The target is bacterial 7,8-dihydroneopterin aldolase.

Target sequence: MDIIFIKELCIETVIGIYDWERKIKQMVCIDLELGTDISKASTSDDVKDTLDYKAVAKTVQSFLKESEFMLVESLAEETVKLIFEKFNVTYIKGRFSKPGAVTKAKEVGVIIERTKNAP

Starting nanobody sequence: QVQLQESGGGLVQPGGSLRLSCAASGFTSSILNMYWVRQAPEKGLEWVSTIDLDGGRTYYKDSVKGRFTVSRDNAKNTLYLQMNSLKPEDAAQYYCATINDEDSDELYRGQGTQVTVSS

Structure prediction before any mutation:
Amino acid sequence: MDIIFIKELCIETVIGIYDWERKIKQMVCIDLELGTDISKASTSDDVKDTLDYKAVAKTVQSFLKESEFMLVESLAEETVKLIFEKFNVTYIKGRFSKPGAVTKAKEVGVIIERTKNAP
Amino acid sequence: QVQLQESGGGLVQPGGSLRLSCAASGFTSSILNMYWVRQAPEKGLEWVSTIDLDGGRTYYKDSVKGRFTVSRDNAKNTLYLQMNSLKPEDAAQYYCATINDEDSDELYRGQGTQVTVSS
């Protein structure tokens, strides 16, 4: 299984439970590792044989710009679910963080790892 | 108690520049993210920019990216917003803001400074 990755995809979104968080967008930063098979694209050098990582990034950006999640855990699960629904990937590891949400910490967030056909 | 005071607003023509300042006092440490937010008449608060504690990361609302630059001088406990190429849609009351991790349910902000853009 090969990995295509997208690093530090940052999107302004509504996230959090406090009244000010419901009114003012905050930055959420995302690292993605997407499990796919690159053997065909690496042989053919043909863009239609590879995962369209630009489309993945744009899909996630569009989704989160309109979202209003309270929990970063929920944001993470729904983002991963969306990628599985729209793209041919079998594995996703995602790191979802809120920069500066905790005093003395640079960021806080969740790392989730999901396989599309896991039992 | 954290106290924030904004200054540097004024009347400018479209395409003009202003530099806003935010004097901060009452911090026990300089480990907080600082924000610029703005409010136009009859609109809600809108996030503009974020700078982290050590200034290593800055974030901007898409509509101001490339035109606005946030910076901080921790020796003077001062936050700055350099606003270039101002547009009529940038006209608003501008506030600097922060949260305290112990009281994250409230956003502390100053009284604001008015930016007016008119042809």

All structures and binding effects described here come from computational prediction, and none has been measured at the bench.

Problem: What does p.Asp101Lys, a charge reversal in CDR3, do to the starting nanobody?

Solution: It is predicted to diminish binding, so the start remains the incumbent, the best design so far. Asp101 rests against the target's Thr103 and hydrogen-bonds to it through the backbone. With lysine, the binder cannot be placed reliably. The longer, positive side chain may unsettle this part of the loop.

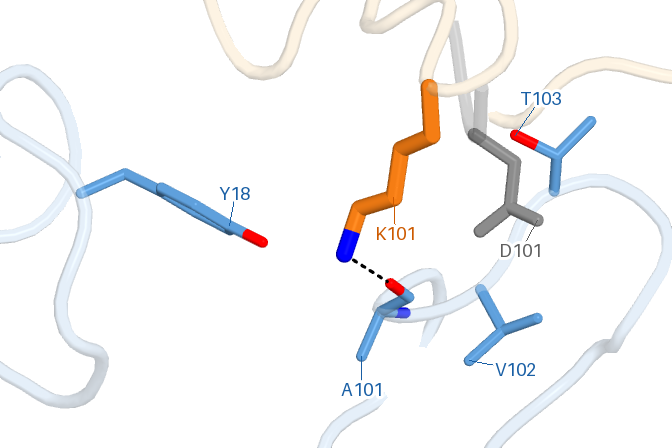
The p.Asp101Lys edit, with the old side chain in gray, the new one in orange, and target residues Tyr18, Ala101, Val102 and Thr103 in blue. Dashes in these pictures mark polar contacts in a single prediction; only those that persist from model to model count as bonds in the text.

Problem: How does a candidate with p.Asn33Arg in CDR1 compare?

Solution: It scores below the incumbent and is dropped. Asn33 lies against the target's Gly100, while the arginine version has no dependable docking position. Touching a glycine means sitting close to the target's backbone, which may leave little room for so long a side chain.

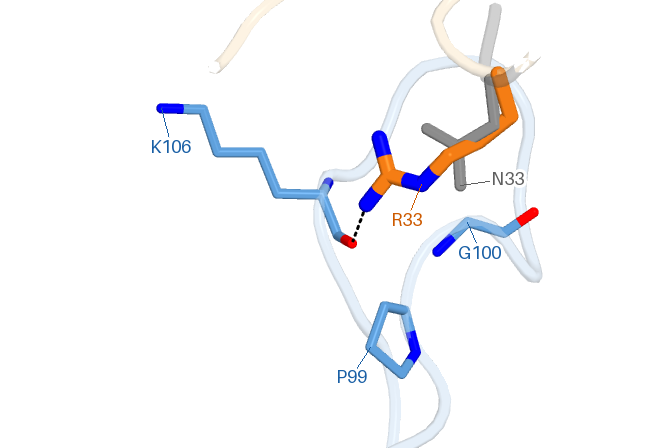
The p.Asn33Arg edit beside target residues Pro99, Gly100 and Lys106.

Problem: What happens when p.Asp105Phe swaps an acid for an aromatic ring in CDR3?

Solution: Predicted affinity is about the same, and the incumbent stays. Both residues touch the target's Tyr18. Phe105 adds a backbone hydrogen bond to target Trp20, and the binder's Lys61 reaches target Glu12, but these extra contacts bring no clear benefit.

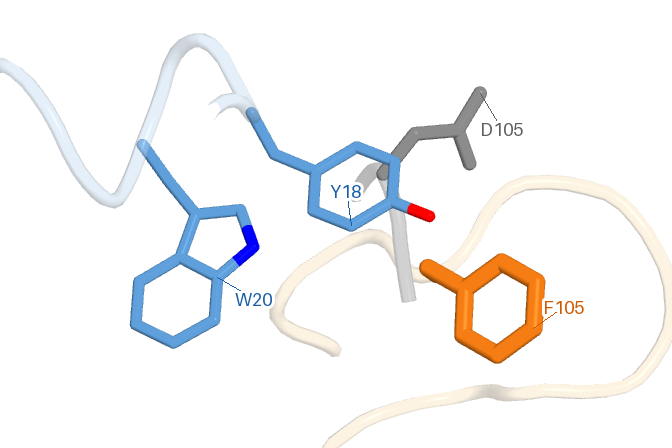
The p.Asp105Phe edit with target residues Tyr18 and Trp20.

Problem: Back in CDR1, what is the effect of p.Asn33Thr?

Solution: The candidate scores about level with the incumbent and is not adopted. Threonine keeps the contact with target Gly100, suggesting that another compact polar residue can fill this space. Elsewhere, the binder's Leu53 and Lys61 pick up target Ala105 and Glu12, respectively, while its Ile31 lets go of target Lys104.

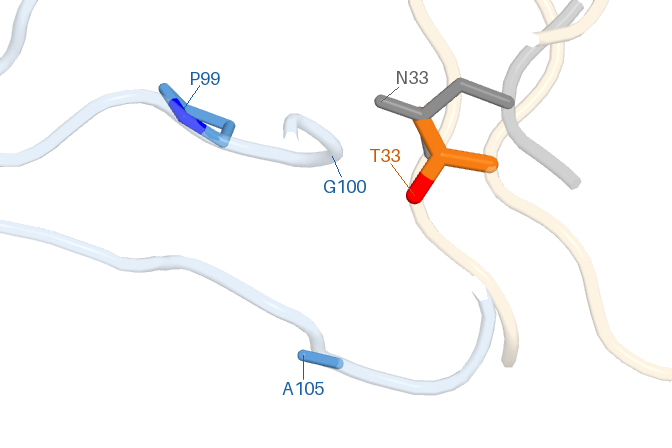
The p.Asn33Thr edit near target residues Pro99, Gly100 and Ala105.

Problem: How does CDR2 respond to p.Tyr59Arg?

Solution: The modelled interaction gets much weaker, so tyrosine stays. Its ring covers the target's Met27, Cys29 and Pro99, a largely nonpolar patch on the strands. Arginine yields no trustworthy arrangement of the complex. A flexible, charged side chain is probably a poor substitute for a broad ring on this surface.

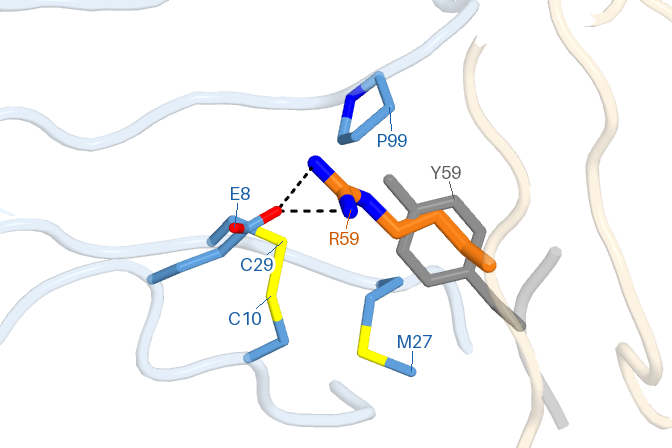
The p.Tyr59Arg edit with target residues Glu8, Cys10, Met27, Cys29 and Pro99.

Problem: What follows from p.Leu107Gly, near the end of CDR3?

Solution: Predicted affinity is lower, and the edit is set aside. Leu107 leans on the target's Trp20, a natural pairing of nonpolar groups. The glycine candidate cannot be positioned with confidence, plausibly because it has no side chain to cover that ring.

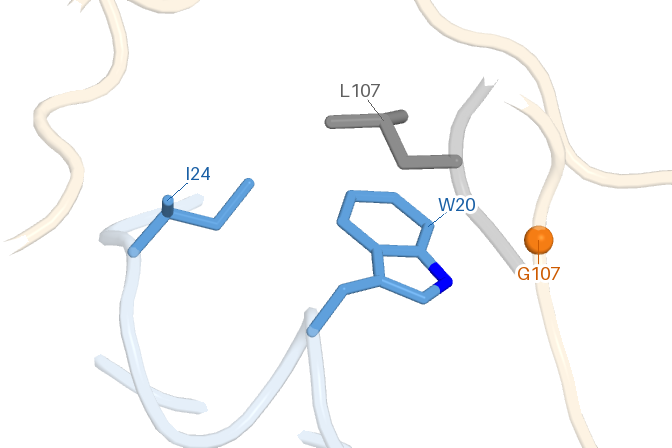
The p.Leu107Gly edit beside target residues Trp20 and Ile24.

Problem: Where does p.Arg57Tyr in CDR2 leave the design?

Solution: It scores below the incumbent, which is retained. Arg57 only grazes the target's Glu107, yet with tyrosine the binder's placement becomes uncertain. Losing the positive charge may matter, but so faint a contact does not explain the result.

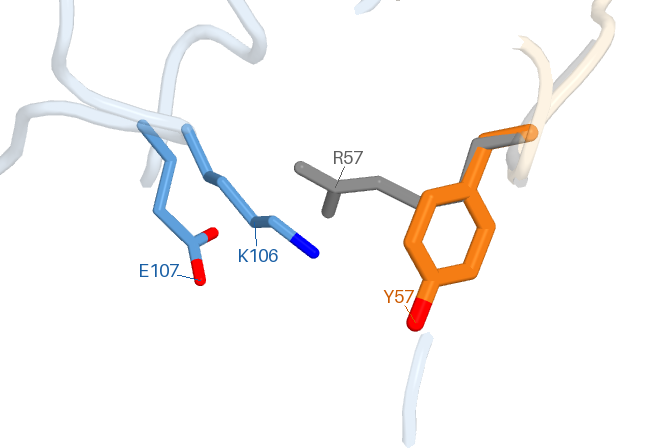
The p.Arg57Tyr variant laid onto the earlier design's pose, with target residues Lys106 and Glu107.

Problem: What comes of removing a hydroxyl from CDR1 with p.Tyr35Phe?

Solution: The edit is predicted to boost binding, and this candidate becomes the incumbent. Either ring only brushes the target's Gly100, so the visible changes lie nearby. The binder's Asn33 gains hydrogen bonds to the backbone of target Thr103, and its Leu32 replaces Ile31 against target Lys104. Losing the hydroxyl may let CDR1 settle differently along the target's loop.

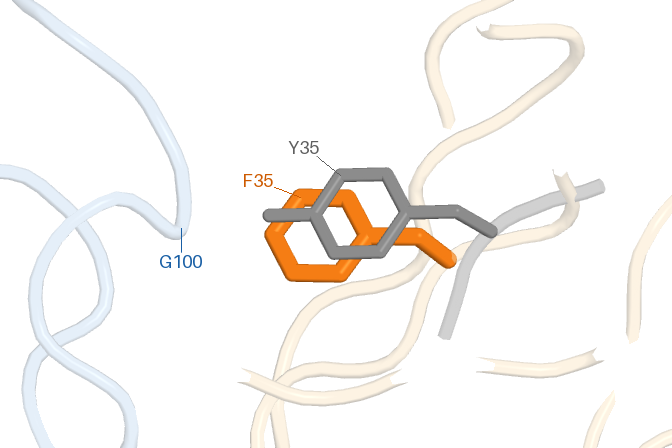
The p.Tyr35Phe edit next to target residue Gly100.

Problem: With Phe35 carried forward, how does p.Asp52Phe in CDR2 fare?

Solution: The modelled interaction gets weaker, and Asp52 is kept. The aspartate forms a salt bridge with target Lys106, whereas phenylalanine lies against target Pro99 and Gly100. The binder shifts, gaining contacts with target Ile24 and Trp20 but losing the hydrogen bonds from its Asn33 to target Val102 and Thr103. The new contacts apparently do not repay the lost polar ones.

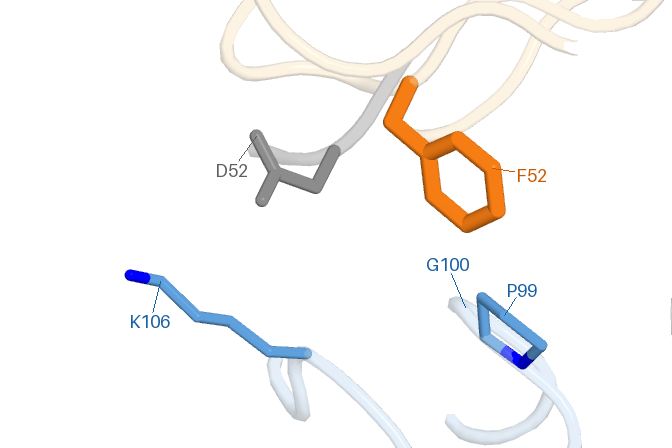
The p.Asp52Phe edit among target residues Pro99, Gly100 and Lys106.

Problem: What does p.Asp105Gly change in CDR3?

Solution: Predicted affinity hardly moves, so the incumbent holds. Asp105 touches and hydrogen-bonds to the target's Tyr18. Glycine gives that up but keeps the backbone hydrogen bond to target Trp20. Since phenylalanine is also tolerated, the side chain here seems to matter little in these designs.

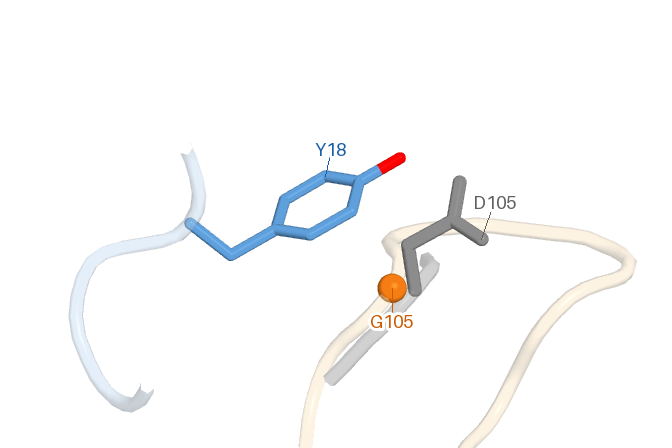
The p.Asp105Gly edit beside target residue Tyr18.

Problem: How does p.Ile31Asp, which puts an acid into CDR1, compare with the incumbent?

Solution: It scores above the incumbent and takes its place. Ile31 only skims the target's Lys104 at this stage, while Asp31 nestles against it and forms a backbone-to-backbone hydrogen bond. In exchange, the binder's Leu32 leaves that lysine and its Asn33 loses its bonds to target Thr103. An acid plausibly suits this lysine-bearing loop, although no salt bridge appears for Asp31.

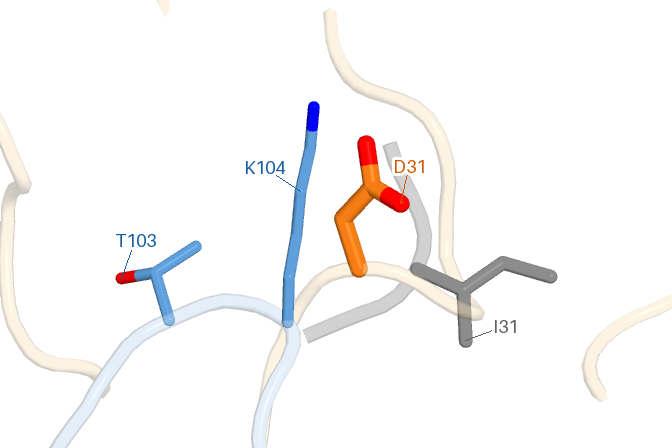
The p.Ile31Asp edit with target residues Thr103 and Lys104.

Problem: On top of Asp31 and Phe35, what does p.Ser104Pro in CDR3 do?

Solution: Predicted affinity is higher, and the edit joins the incumbent. Ser104 makes only glancing contact with the target's Tyr18 and Trp20. Pro104 sits against Tyr18 and makes a backbone hydrogen bond to Trp20, while the binder's Asp105 gives up its packing against Tyr18. Proline pairs well with aromatic rings, and its rigidity may also hold the loop in a useful shape.

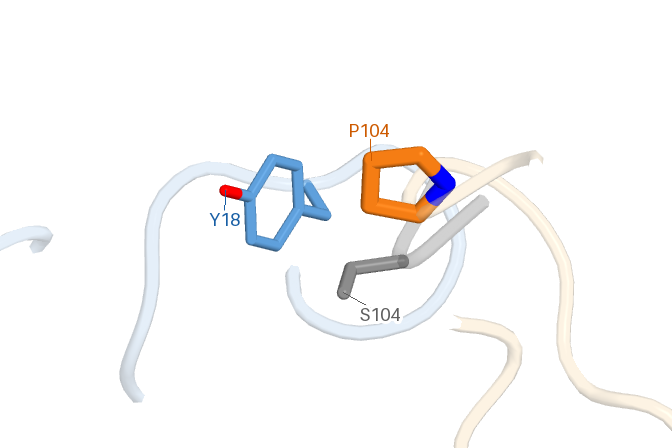
The p.Ser104Pro edit next to target residue Tyr18.

Problem: What is the result of p.Ile99Phe, earlier in CDR3?

Solution: It is predicted to diminish binding sharply and is discarded. Both side chains contact the target's Trp20 and Ala101, but the surroundings change. The binder's Asn33 loses its hydrogen bond to target Val102 and its Asp105 parts from target Asp19, while new contacts form at target Thr103. The larger ring may push neighbouring parts of the interface out of position.

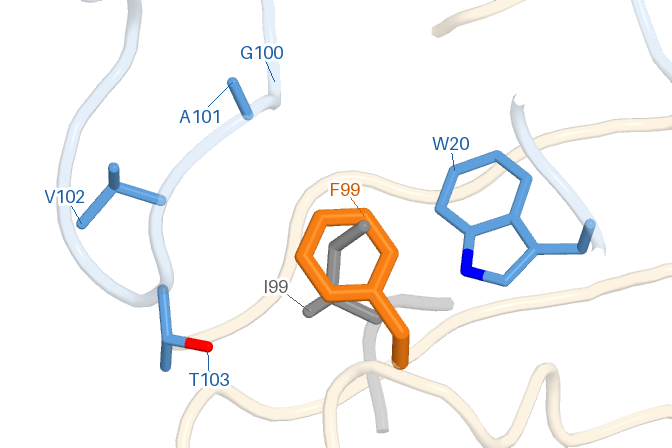
The p.Ile99Phe edit with target residues Trp20, Gly100, Ala101, Val102 and Thr103.

Problem: How does CDR1 take an aromatic residue through p.Asn33Tyr?

Solution: Predicted affinity is lower, so Asn33 stays. In the incumbent it hydrogen-bonds to the backbone of target Val102 and Ala105. Tyrosine bonds to the backbone of target Lys106 instead and spreads over Pro99, Gly100 and Lys106, while the binder's Asp52, Leu53 and Ile99 each lose packing. Together with the arginine and threonine results, this suggests a site suited to small residues.

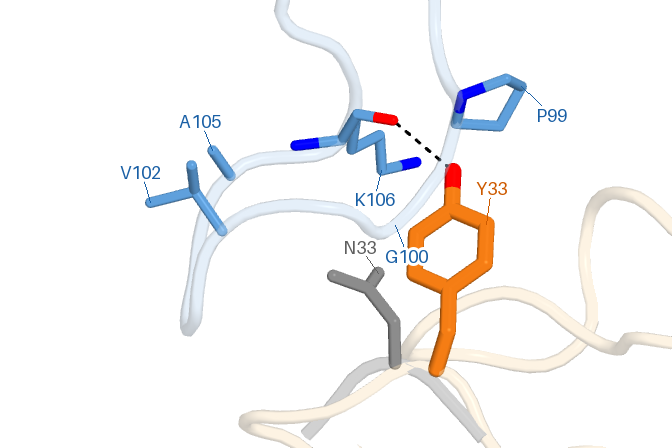
The p.Asn33Tyr edit among target residues Pro99, Gly100, Val102, Ala105 and Lys106.

Problem: What happens with p.Leu107Ser, a small polar replacement in CDR3?

Solution: This candidate scores far below the incumbent, and leucine is retained. Serine loses the contact with target Trp20 and finds no lasting partner. The binder's Leu45 also comes away from target Ile24, and its Asn33 switches hydrogen-bond partners. As with glycine, the likely cause is the loss of nonpolar bulk against the tryptophan.

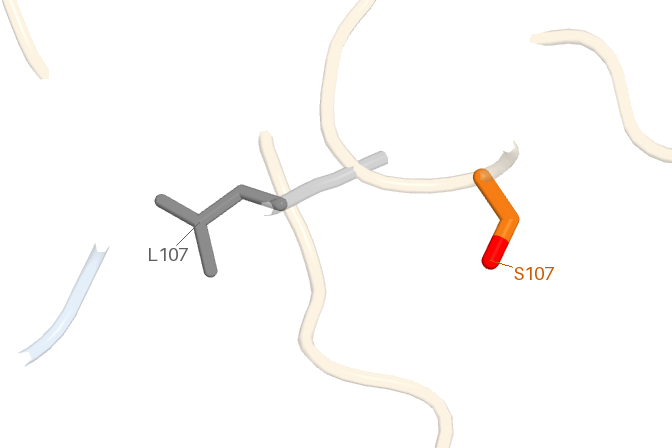
The p.Leu107Ser edit, with the old binder laid onto the new pose and no target residue near enough to draw.

Problem: What does reversing a CDR2 charge with p.Asp52Lys do?

Solution: The modelled interaction becomes far weaker, and the incumbent stands. Lys52 touches the target's Pro99 and Lys106 and hydrogen-bonds to the latter's backbone, but the salt bridge is gone. The binder's Asp31 also loses its hold on target Lys104. Both replacements for Asp52 remove the negative charge facing Lys106, which suggests that this pairing matters.

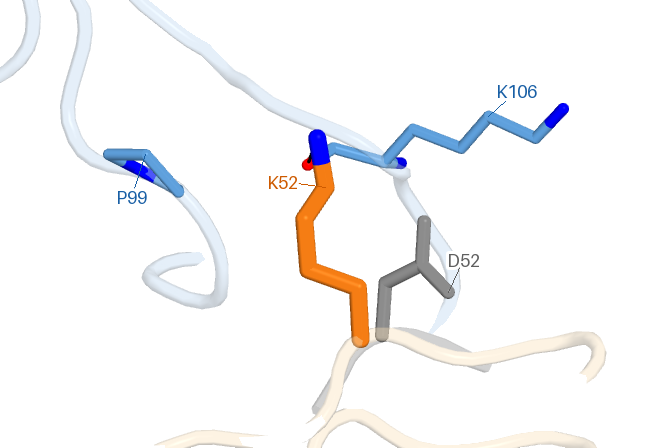
The p.Asp52Lys edit beside target residues Pro99 and Lys106.

Problem: How does p.Arg57Lys, also in CDR2, affect the design?

Solution: Predicted binding is essentially unchanged, and the incumbent keeps its arginine. Arg57 now forms a salt bridge with the target's Glu8, and lysine makes the same pairing. Given the earlier result with tyrosine, positive charge may count for more here than exact shape.

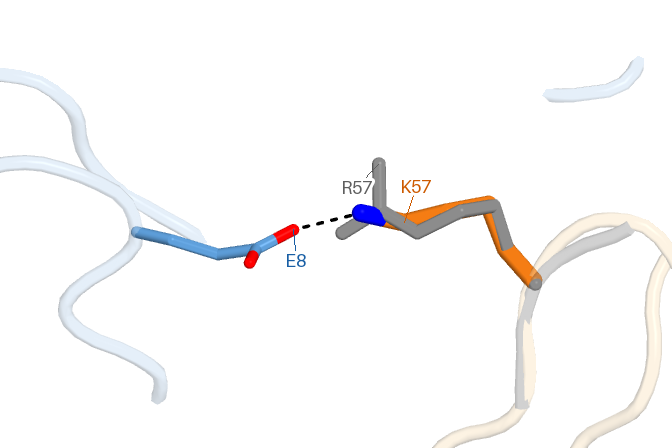
The p.Arg57Lys edit with target residue Glu8.

The best design of the series carries p.Ile31Asp, p.Tyr35Phe and p.Ser104Pro. It scores far above the start, and its interface is predicted with confidence.

Final sequence: QVQLQESGGGLVQPGGSLRLSCAASGFTSSDLNMFWVRQAPEKGLEWVSTIDLDGGRTYYKDSVKGRFTVSRDNAKNTLYLQMNSLKPEDAAQYYCATINDEDPDELYRGQGTQVTVSS

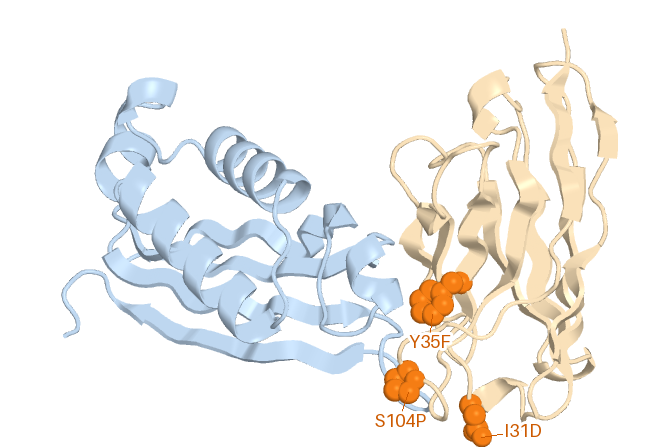
The whole final complex, with the target in pale blue, the binder in pale orange and the side chains that differ from the start as orange spheres.

The predictions favor a binder that covers the target's nonpolar patches with side chains of the right size. Around target Tyr18 and Trp20, that means proline at binder position 104, isoleucine at 99 and leucine at 107. Over target Met27, Cys29 and Pro99, it means the ring of Tyr59. The framework's Leu45 and Trp47 also contact the target, though no candidate tests them.

Along the target loop from Gly100 to Lys106, the predictions favor aspartates at binder positions 31 and 52, a compact polar residue at 33, and phenylalanine over tyrosine at 35. Nearby, position 57 takes either arginine or lysine opposite target Glu8. Binder position 105 appears permissive, at least before Pro104 is present.

The changes to avoid in the binder, by these predictions, are extra bulk at 33 or 99, a small residue at 107, loss of the acid at 52, tyrosine at 57, and a long positive side chain at 59 or 101.